The target is the probable transcription repressor NiaR from Thermotoga maritima.

Target sequence: MHMKTVRQERLKSIVRILERSKEPVSGAQLAEELSVSRQVIVQDIAYLRSLGYNIVATPRGYVLAGGKSGVSRLVAVKHAPEEIKEELLCVVRNGGRIVDVIVEHPVYGEIRGIIDVSSEEEVLKFVNLMEMAKTEPLLTLSGGVHLHTIEAPDEETMERIMRELKKKGFLIEEG

Starting minibinder sequence: DEAARRLVRRLSRRLIRFVERHGSDEQVEFVRALVRFVKRAVDRDEGEREAVRELLSYYLTFSIYGAAAAANQ

In silico complex, binder last:
Amino acid sequence: MHMKTVRQERLKSIVRILERSKEPVSGAQLAEELSVSRQVIVQDIAYLRSLGYNIVATPRGYVLAGGKSGVSRLVAVKHAPEEIKEELLCVVRNGGRIVDVIVEHPVYGEIRGIIDVSSEEEVLKFVNLMEMAKTEPLLTLSGGVHLHTIEAPDEETMERIMRELKKKGFLIEEG
Amino acid sequence: DEAARRLVRRLSRRLIRFVERHGSDEQVEFVRALVRFVKRAVDRDEGEREAVRELLSYYLTFSIYGAAAAANQ
């Protein structure tokens, strides 16, 4: 009973540290600050990710993706797998950031991949890596339908992004 | 169940190979811990669905995001 309370306090601290940090925080730094082993930090991070926190393990440490200032919107899109590049470029060229992709798995529910790209260069790197990792099959599970969390600095930019996505035929229209 | 065990084995092998080749020591440590967590959940049938979902999500995220970070070094 007391151990669960201590872990819950530790989990909150991890999130707070990552939210406030401008730079990646290493597993060693978290372990030292929270007086636990690095293995405990790794298990805590895995648990936080299972709860939906967008924590990424980079070579320099952990970061919490998304949640930047500005506005965000969950956007439903549909397109052929080969159109992924055009979709992502449409968003970033119009000033947006793509935080993630969400695909429905028939057995396991929502599968969320963290993308966190906001420039043409980042999109091109992402598309190339996606082809290398052979992740395309996950996107085809839903017949080309998926969701993105899109961030923009303001509503005007967001509205422009949405108009451009609609013009290209990527938005799922409301029935 | 048996389908979940096969999926976990396949994805874990691919993910471990990829991160050992292209990732940092910290990323390898995280992936190994994640795989142990997922395998335990499947073996005990305790939170199996959530654990497999995390593995699939990390497979999508880490193989892409981690590889990009490694390539820039």

Nothing here has been measured: the structures and all effects on binding are a model's predictions.

The first variant carries A4F, in the binder's helix 1, where alanine only grazes target Y108. Predicted binding is about the same, and the starting design remains the parent. The phenylalanine cannot be placed reliably, so its contacts are unknown.

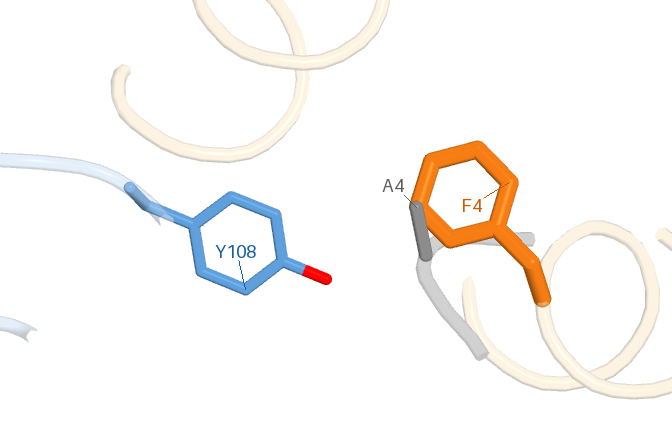
A4F near target Y108, with the old side chain gray, the new one orange and target residues blue. Only one of the repeated predictions is pictured each time, with dashes for its possible hydrogen bonds; the text goes by what most predictions agree on, which may be fewer bonds.

L7W enlarges a helix 1 leucine resting on target Y108, while F30V shrinks a helix 2 phenylalanine lying against target V42 and Y62. The pair underperforms in silico and is dropped. Without a trustworthy pose, neither edit can be singled out as the cause.

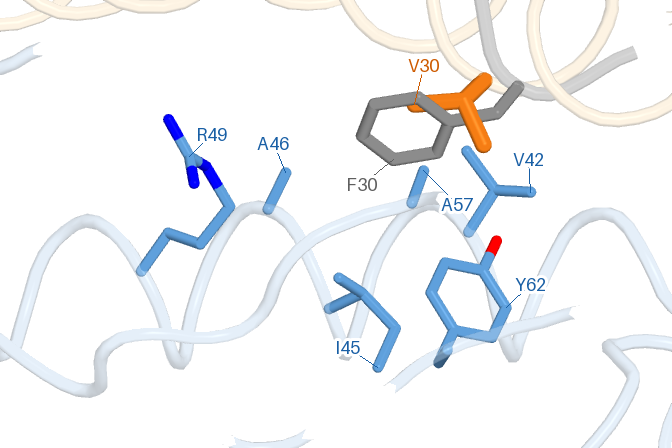
F30V with target V42, I45, A46, R49, A57 and Y62.

F30D replaces that same ring against target V42 and Y62, and F62Y alters a helix 3 residue with no lasting target contact. Predicted binding is slightly stronger, and this variant becomes the parent. In a shifted pose, D30 forms a salt bridge with target R38 and a hydrogen bond to the G27 backbone, while binder Y62 bonds to the backbone of target A57. Either new polar group could contribute.

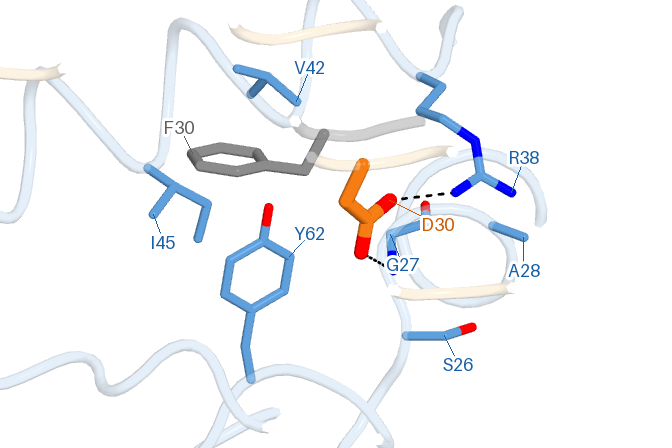
F30D among target residues including G27, R38, V42 and Y62.

Binder R49, in helix 3, hydrogen-bonds to the backbone of target V107 and leans on Y108; binder N72, in helix 4, has no steady partner. With R49W and N72M, the modelled interaction probably gets weaker, so the parent stays. Tryptophan preserves the arginine's contacts, and methionine brushes target K125. However, the pose moves and D30 loses its bridge to target R38, a possible cost far from either edit.

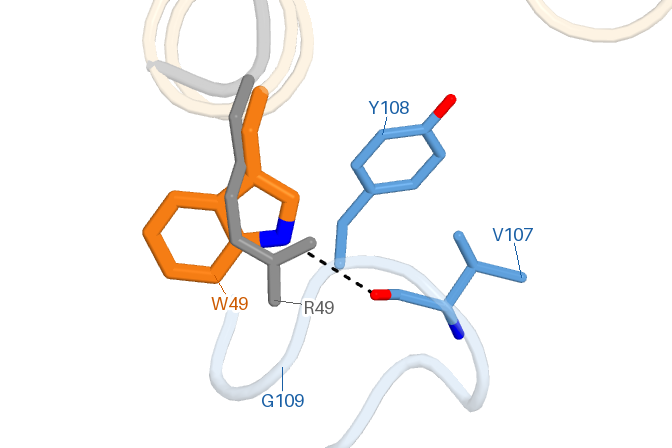
Binder edit R49W beside target V107, Y108 and G109.

D30F restores phenylalanine in place of the aspartate that engages target G27 and R38. The reversal is predicted to be harmful, and D30 is retained. No reliable pose emerges, but this single edit suggests that aspartate suits the site better than a purely nonpolar ring.

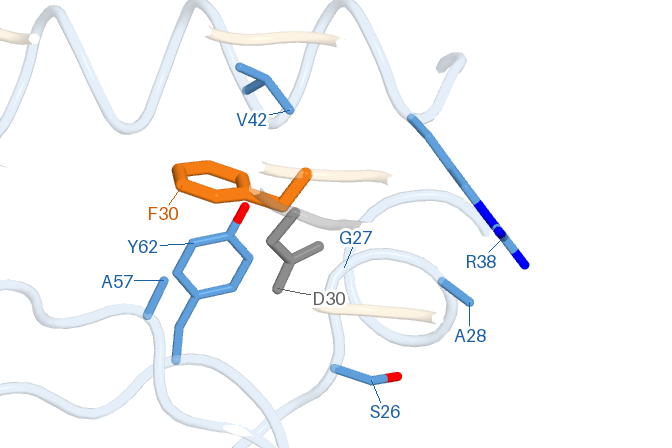
D30F with target residues including G27, R38, V42 and Y62.

F37V trims a helix 2 ring touching target Q43, and I64H changes a loop residue touching target M130. The variant matches the parent in silico and is not adopted. As the pose shifts, valine meets target V42 and Q43, and histidine settles among V101, G113, I115, F126 and M130. Hydrogen bonds to target Q39 disappear, perhaps offsetting the added packing.

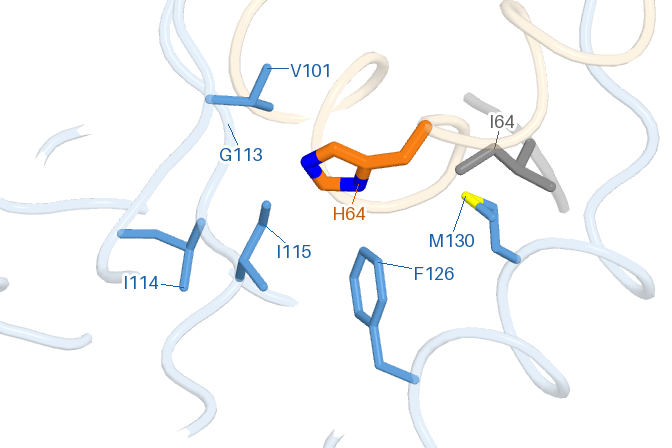
I64H with target V101, G113, I114, I115, F126 and M130, the old binder overlaid on the new pose.

S24T and I64G alter two loop residues, a serine that skims target P59 and the isoleucine against target M130. The variant outperforms the parent in silico, and both edits are carried forward. Neither new residue holds a target contact, although binder F37 gains packing on target V42 and A46, and binder E26 on A28. Glycine's backbone freedom may let the helices settle differently, but the two edits are not tested apart.

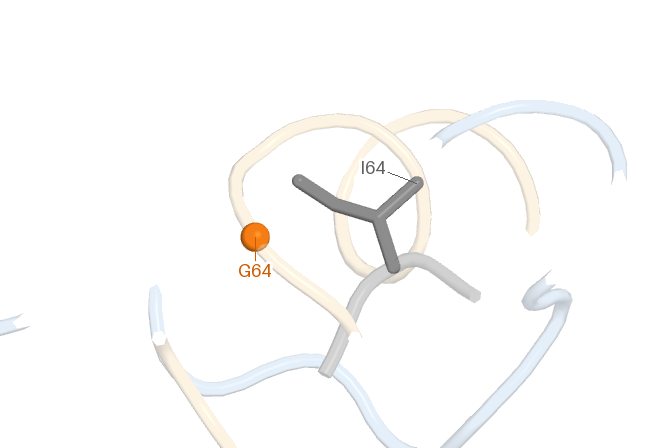
I64G, the old binder overlaid on the new pose, with no target residue near enough to draw.

F37Y adds a hydroxyl to the ring now covering target V42, Q43 and A46, while A68Y enlarges a helix 4 alanine in faint contact with target P81 and T140. Predicted binding hardly changes, and neither edit is kept. Y37 retains the same partners; Y68 packs against target V103, L141, G144 and H146 and hydrogen-bonds to G144, V145 and H146. Contacts lost by binder E26 and Q27 may cancel these gains.

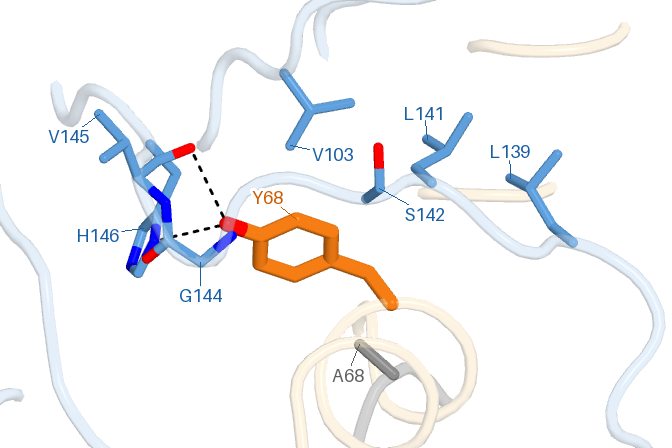
A68Y with target residues including V103, L141, G144, V145 and H146.

L7M and R49M change two binder residues that lie against target Y108, the arginine also bonding to the backbones of V107 and Y108. The pair is predicted to be harmful, with some doubt, and is set aside. Both methionines still touch Y108, but the arginine's hydrogen bonds are gone. Their loss may matter, though L7M could share the blame.

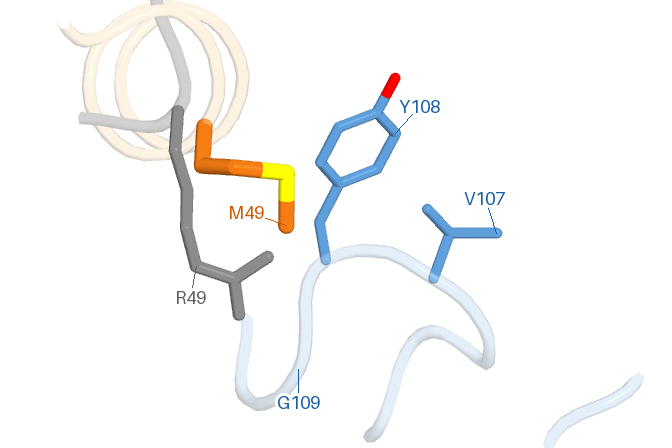
Binder edit R49M beside target V107, Y108 and G109.

R36E reverses a helix 2 charge at the fringe of target Q39, and A68Y again replaces the alanine near target P81 and T140. The modelled interaction stays level, leaving the parent in place. E36 remains peripheral, while Y68 bonds to the backbones of target H79 and G144 and packs on residues including P81, I84 and H146. The pose shifts, and the binder seems to trade contacts in helix 2 for new ones.

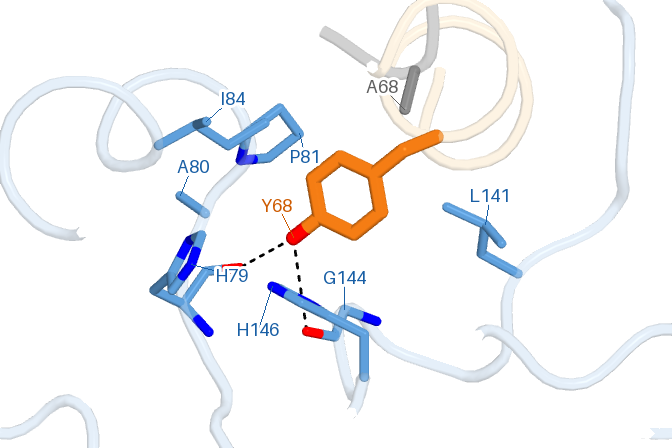
A68Y with target residues including H79, P81, I84, G144 and H146.

F37Y, at the ring on target V42, Q43 and A46, is now paired with S63L, at a helix 3 serine that scarcely reaches target M130, A133 and T135. The edits are predicted to be harmless but are not retained. In an altered pose, Y37 keeps V42 and Q43, and L63 packs on T135 and bonds to it through its own backbone. Position 37 appears to tolerate several side chains.

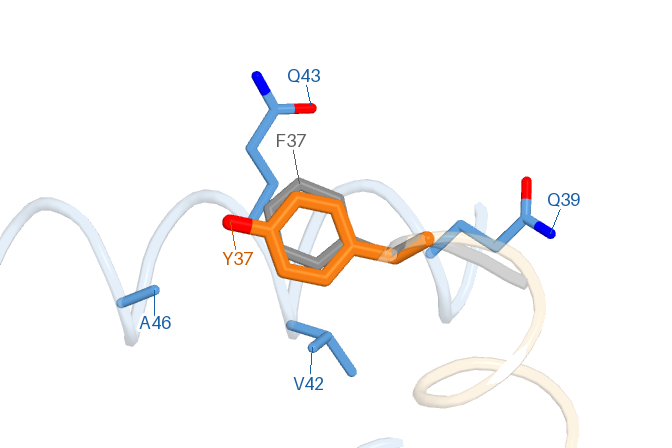
F37Y beside target Q39, V42, Q43 and A46.

T61S removes a methyl group from a helix 3 threonine that touches target T58, P59 and I114 and hydrogen-bonds to the I114 backbone. Predicted binding is essentially unchanged, and threonine stays. Serine keeps the bond and rests on target G113 and I114, suggesting that the methyl is dispensable.

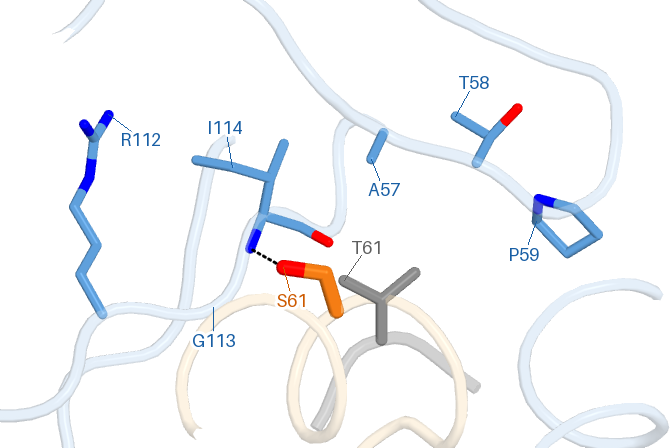
T61S with target A57, T58, P59, R112, G113 and I114.

D30Y replaces the aspartate paired with target R38, and Y59N replaces a helix 3 tyrosine that lies on target E136 and bonds to its backbone. In silico the variant ties with the parent, which is retained. The pose shifts, with Y30 against target V42, A57 and Y62, and N59 against L138. Aromatic packing may compensate for the salt bridge, or the edits may offset each other.

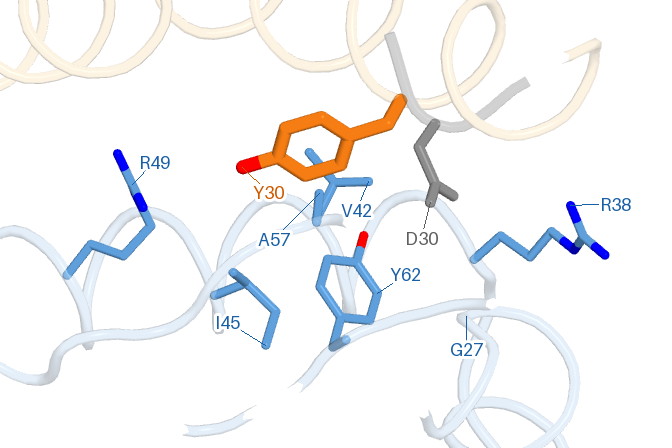
D30Y with target residues including R38, V42, A57 and Y62.

Y59A cuts the tyrosine on target E136 back to a methyl group. The modelled interaction gets stronger, making this variant the parent. A59 touches target L139, and helix 1 gains a hold on the same target loop: binder L11 and F18 pack on L138, and binder R14 bonds to the P137 backbone. Removing the bulky ring probably lets that loop lie against the binder's nonpolar surface.

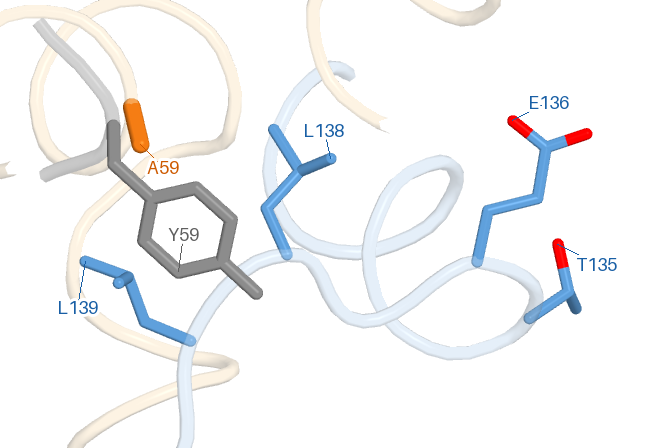
Y59A beside target T135, E136, L138 and L139.

A59V enlarges the alanine on target L139, while N72F replaces an asparagine that now touches target S142 and G143 and bonds to the S142 backbone. Predicted binding is weaker, and both edits are discarded. V59 reaches target L138 and L139, and F72 meets H105 and L139 through L141. The S142 bond is lost, as are loop contacts made by binder L11 and R14, so either crowding or lost polarity could be responsible.

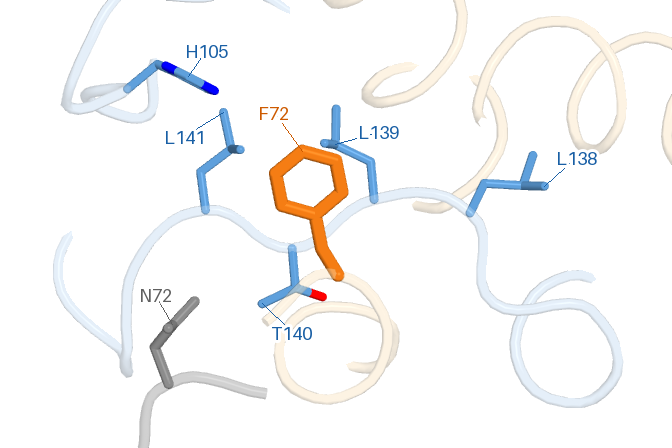
N72F with target H105 and L138 through L141, the old binder overlaid on the new pose.

R21E reverses a helix 1 charge paired with target E136, and A68Y replaces an alanine that now sits on target L139. The variant underperforms by a wide margin in silico and is rejected. E21 has no stable partner, Y68 meets target L138, and the shifted pose strips away other helix 1 contacts. Repulsion from E136 is plausible, but the previously tolerated tyrosine may also disturb the newly engaged loop.

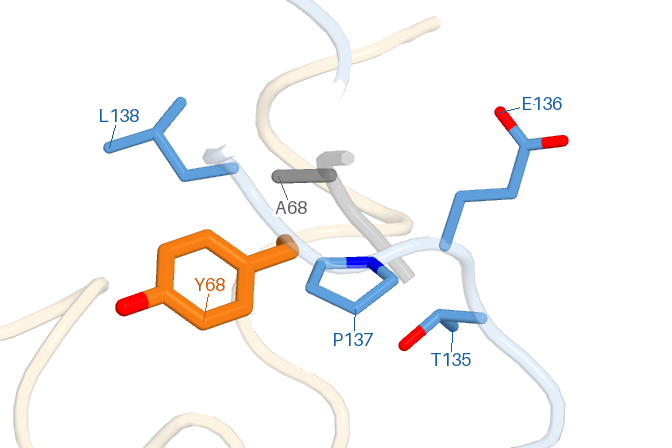
A68Y with target T135 through L138, the old binder overlaid on the new pose.

L11V shortens the leucine against target L138 and L139, and S63I enlarges a serine now touching L138. Together they are predicted to be harmful, so the parent stands. The pose changes: V11 loses touch with the target, I63 meets target A133, and binder F18 leaves L129 and L138. Valine may lack the necessary reach, although its effect cannot be separated from the isoleucine's.

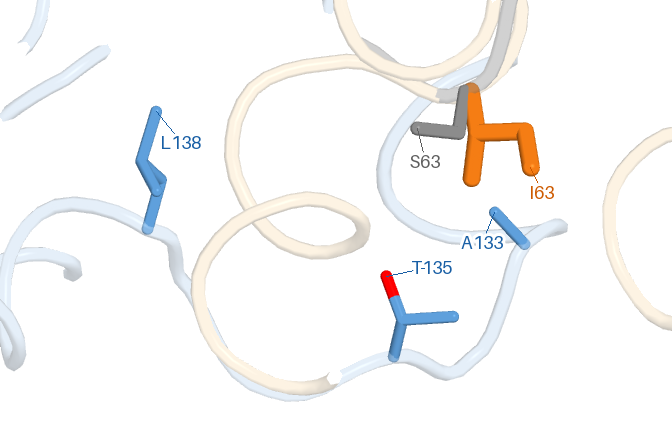
S63I beside target A133, T135 and L138.

T61S is applied to the current parent, whose threonine touches target I114 and bonds to its backbone. The edit is again predicted to be harmless and is not carried forward. Serine keeps that bond while touching target T58, P59 and G113, consistent with the hydroxyl being the useful feature.

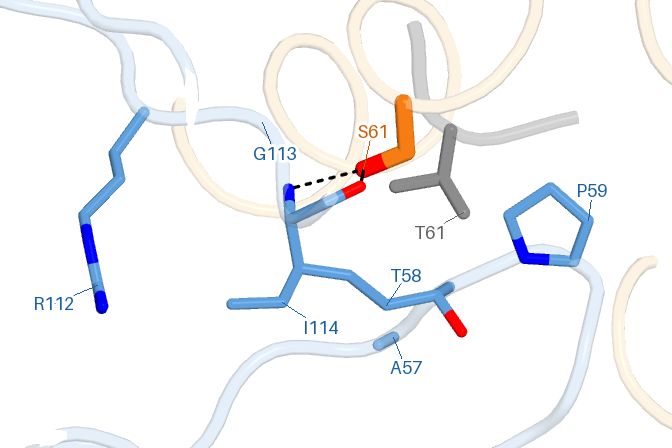
T61S with target A57 through P59 and R112 through I114.

H22V replaces a helix 1 histidine on target M132, and D30Y replaces the aspartate bridged to target R38. Predicted binding holds steady, and the parent is kept. Valine still covers M132, and Y30 lies on target V42, A57 and Y62, while binder R17 takes over from R21 in pairing with target E136. These replacements may balance the losses, though the contacts do not explain why tyrosine is tolerated where phenylalanine, in an earlier parent, is not.

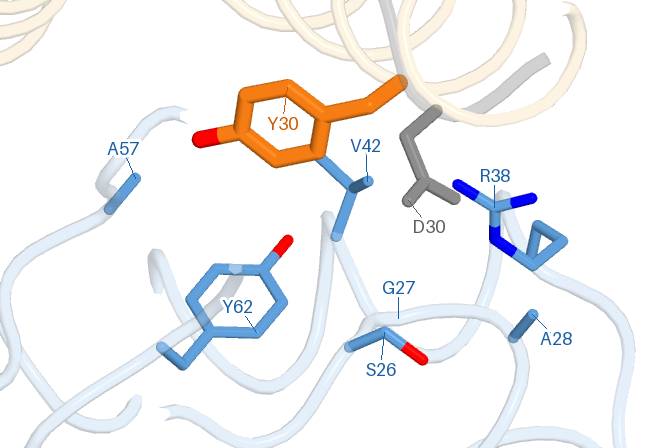
D30Y among target residues including G27, R38, V42, A57 and Y62.

The best design carries S24T, F30D, Y59A, F62Y and I64G. Its predicted binding is far stronger than that of the starting design, and its interface is modelled with moderate confidence.

Final sequence: DEAARRLVRRLSRRLIRFVERHGTDEQVEDVRALVRFVKRAVDRDEGEREAVRELLSYALTYSGYGAAAAANQ

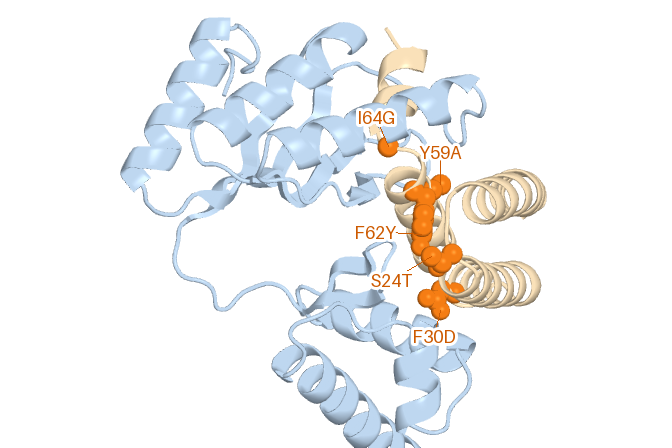
The final complex, with the target pale blue, the binder pale orange and side chains that differ from the start as orange spheres.

Against NiaR, the predictions favor a central helix that combines nonpolar packing with hydrogen bonds to the target backbone. Binder L56 and L60 cover the patch around target V101, Y108 and I111, binder R49 and R53 bond around Y108, and binder S57 and T61 bond to R112 and I114, with serine also serving at 61. In helix 2, aspartate at 30 is favored opposite target R38, with tyrosine tolerated in paired edits.

The clearest single-edit gain comes from alanine at 59, which appears to let binder L11 and F18 engage the target loop around L138. Glycine at 64 with threonine at 24 is favored as a pair. The predictions disfavor phenylalanine at 30 and probably the replacement of binder R49. On the evidence of paired edits, they also argue against an acid at 21 facing target E136, a shorter side chain at 11, and added bulk at 59, 63, 68 or 72 once that loop is engaged.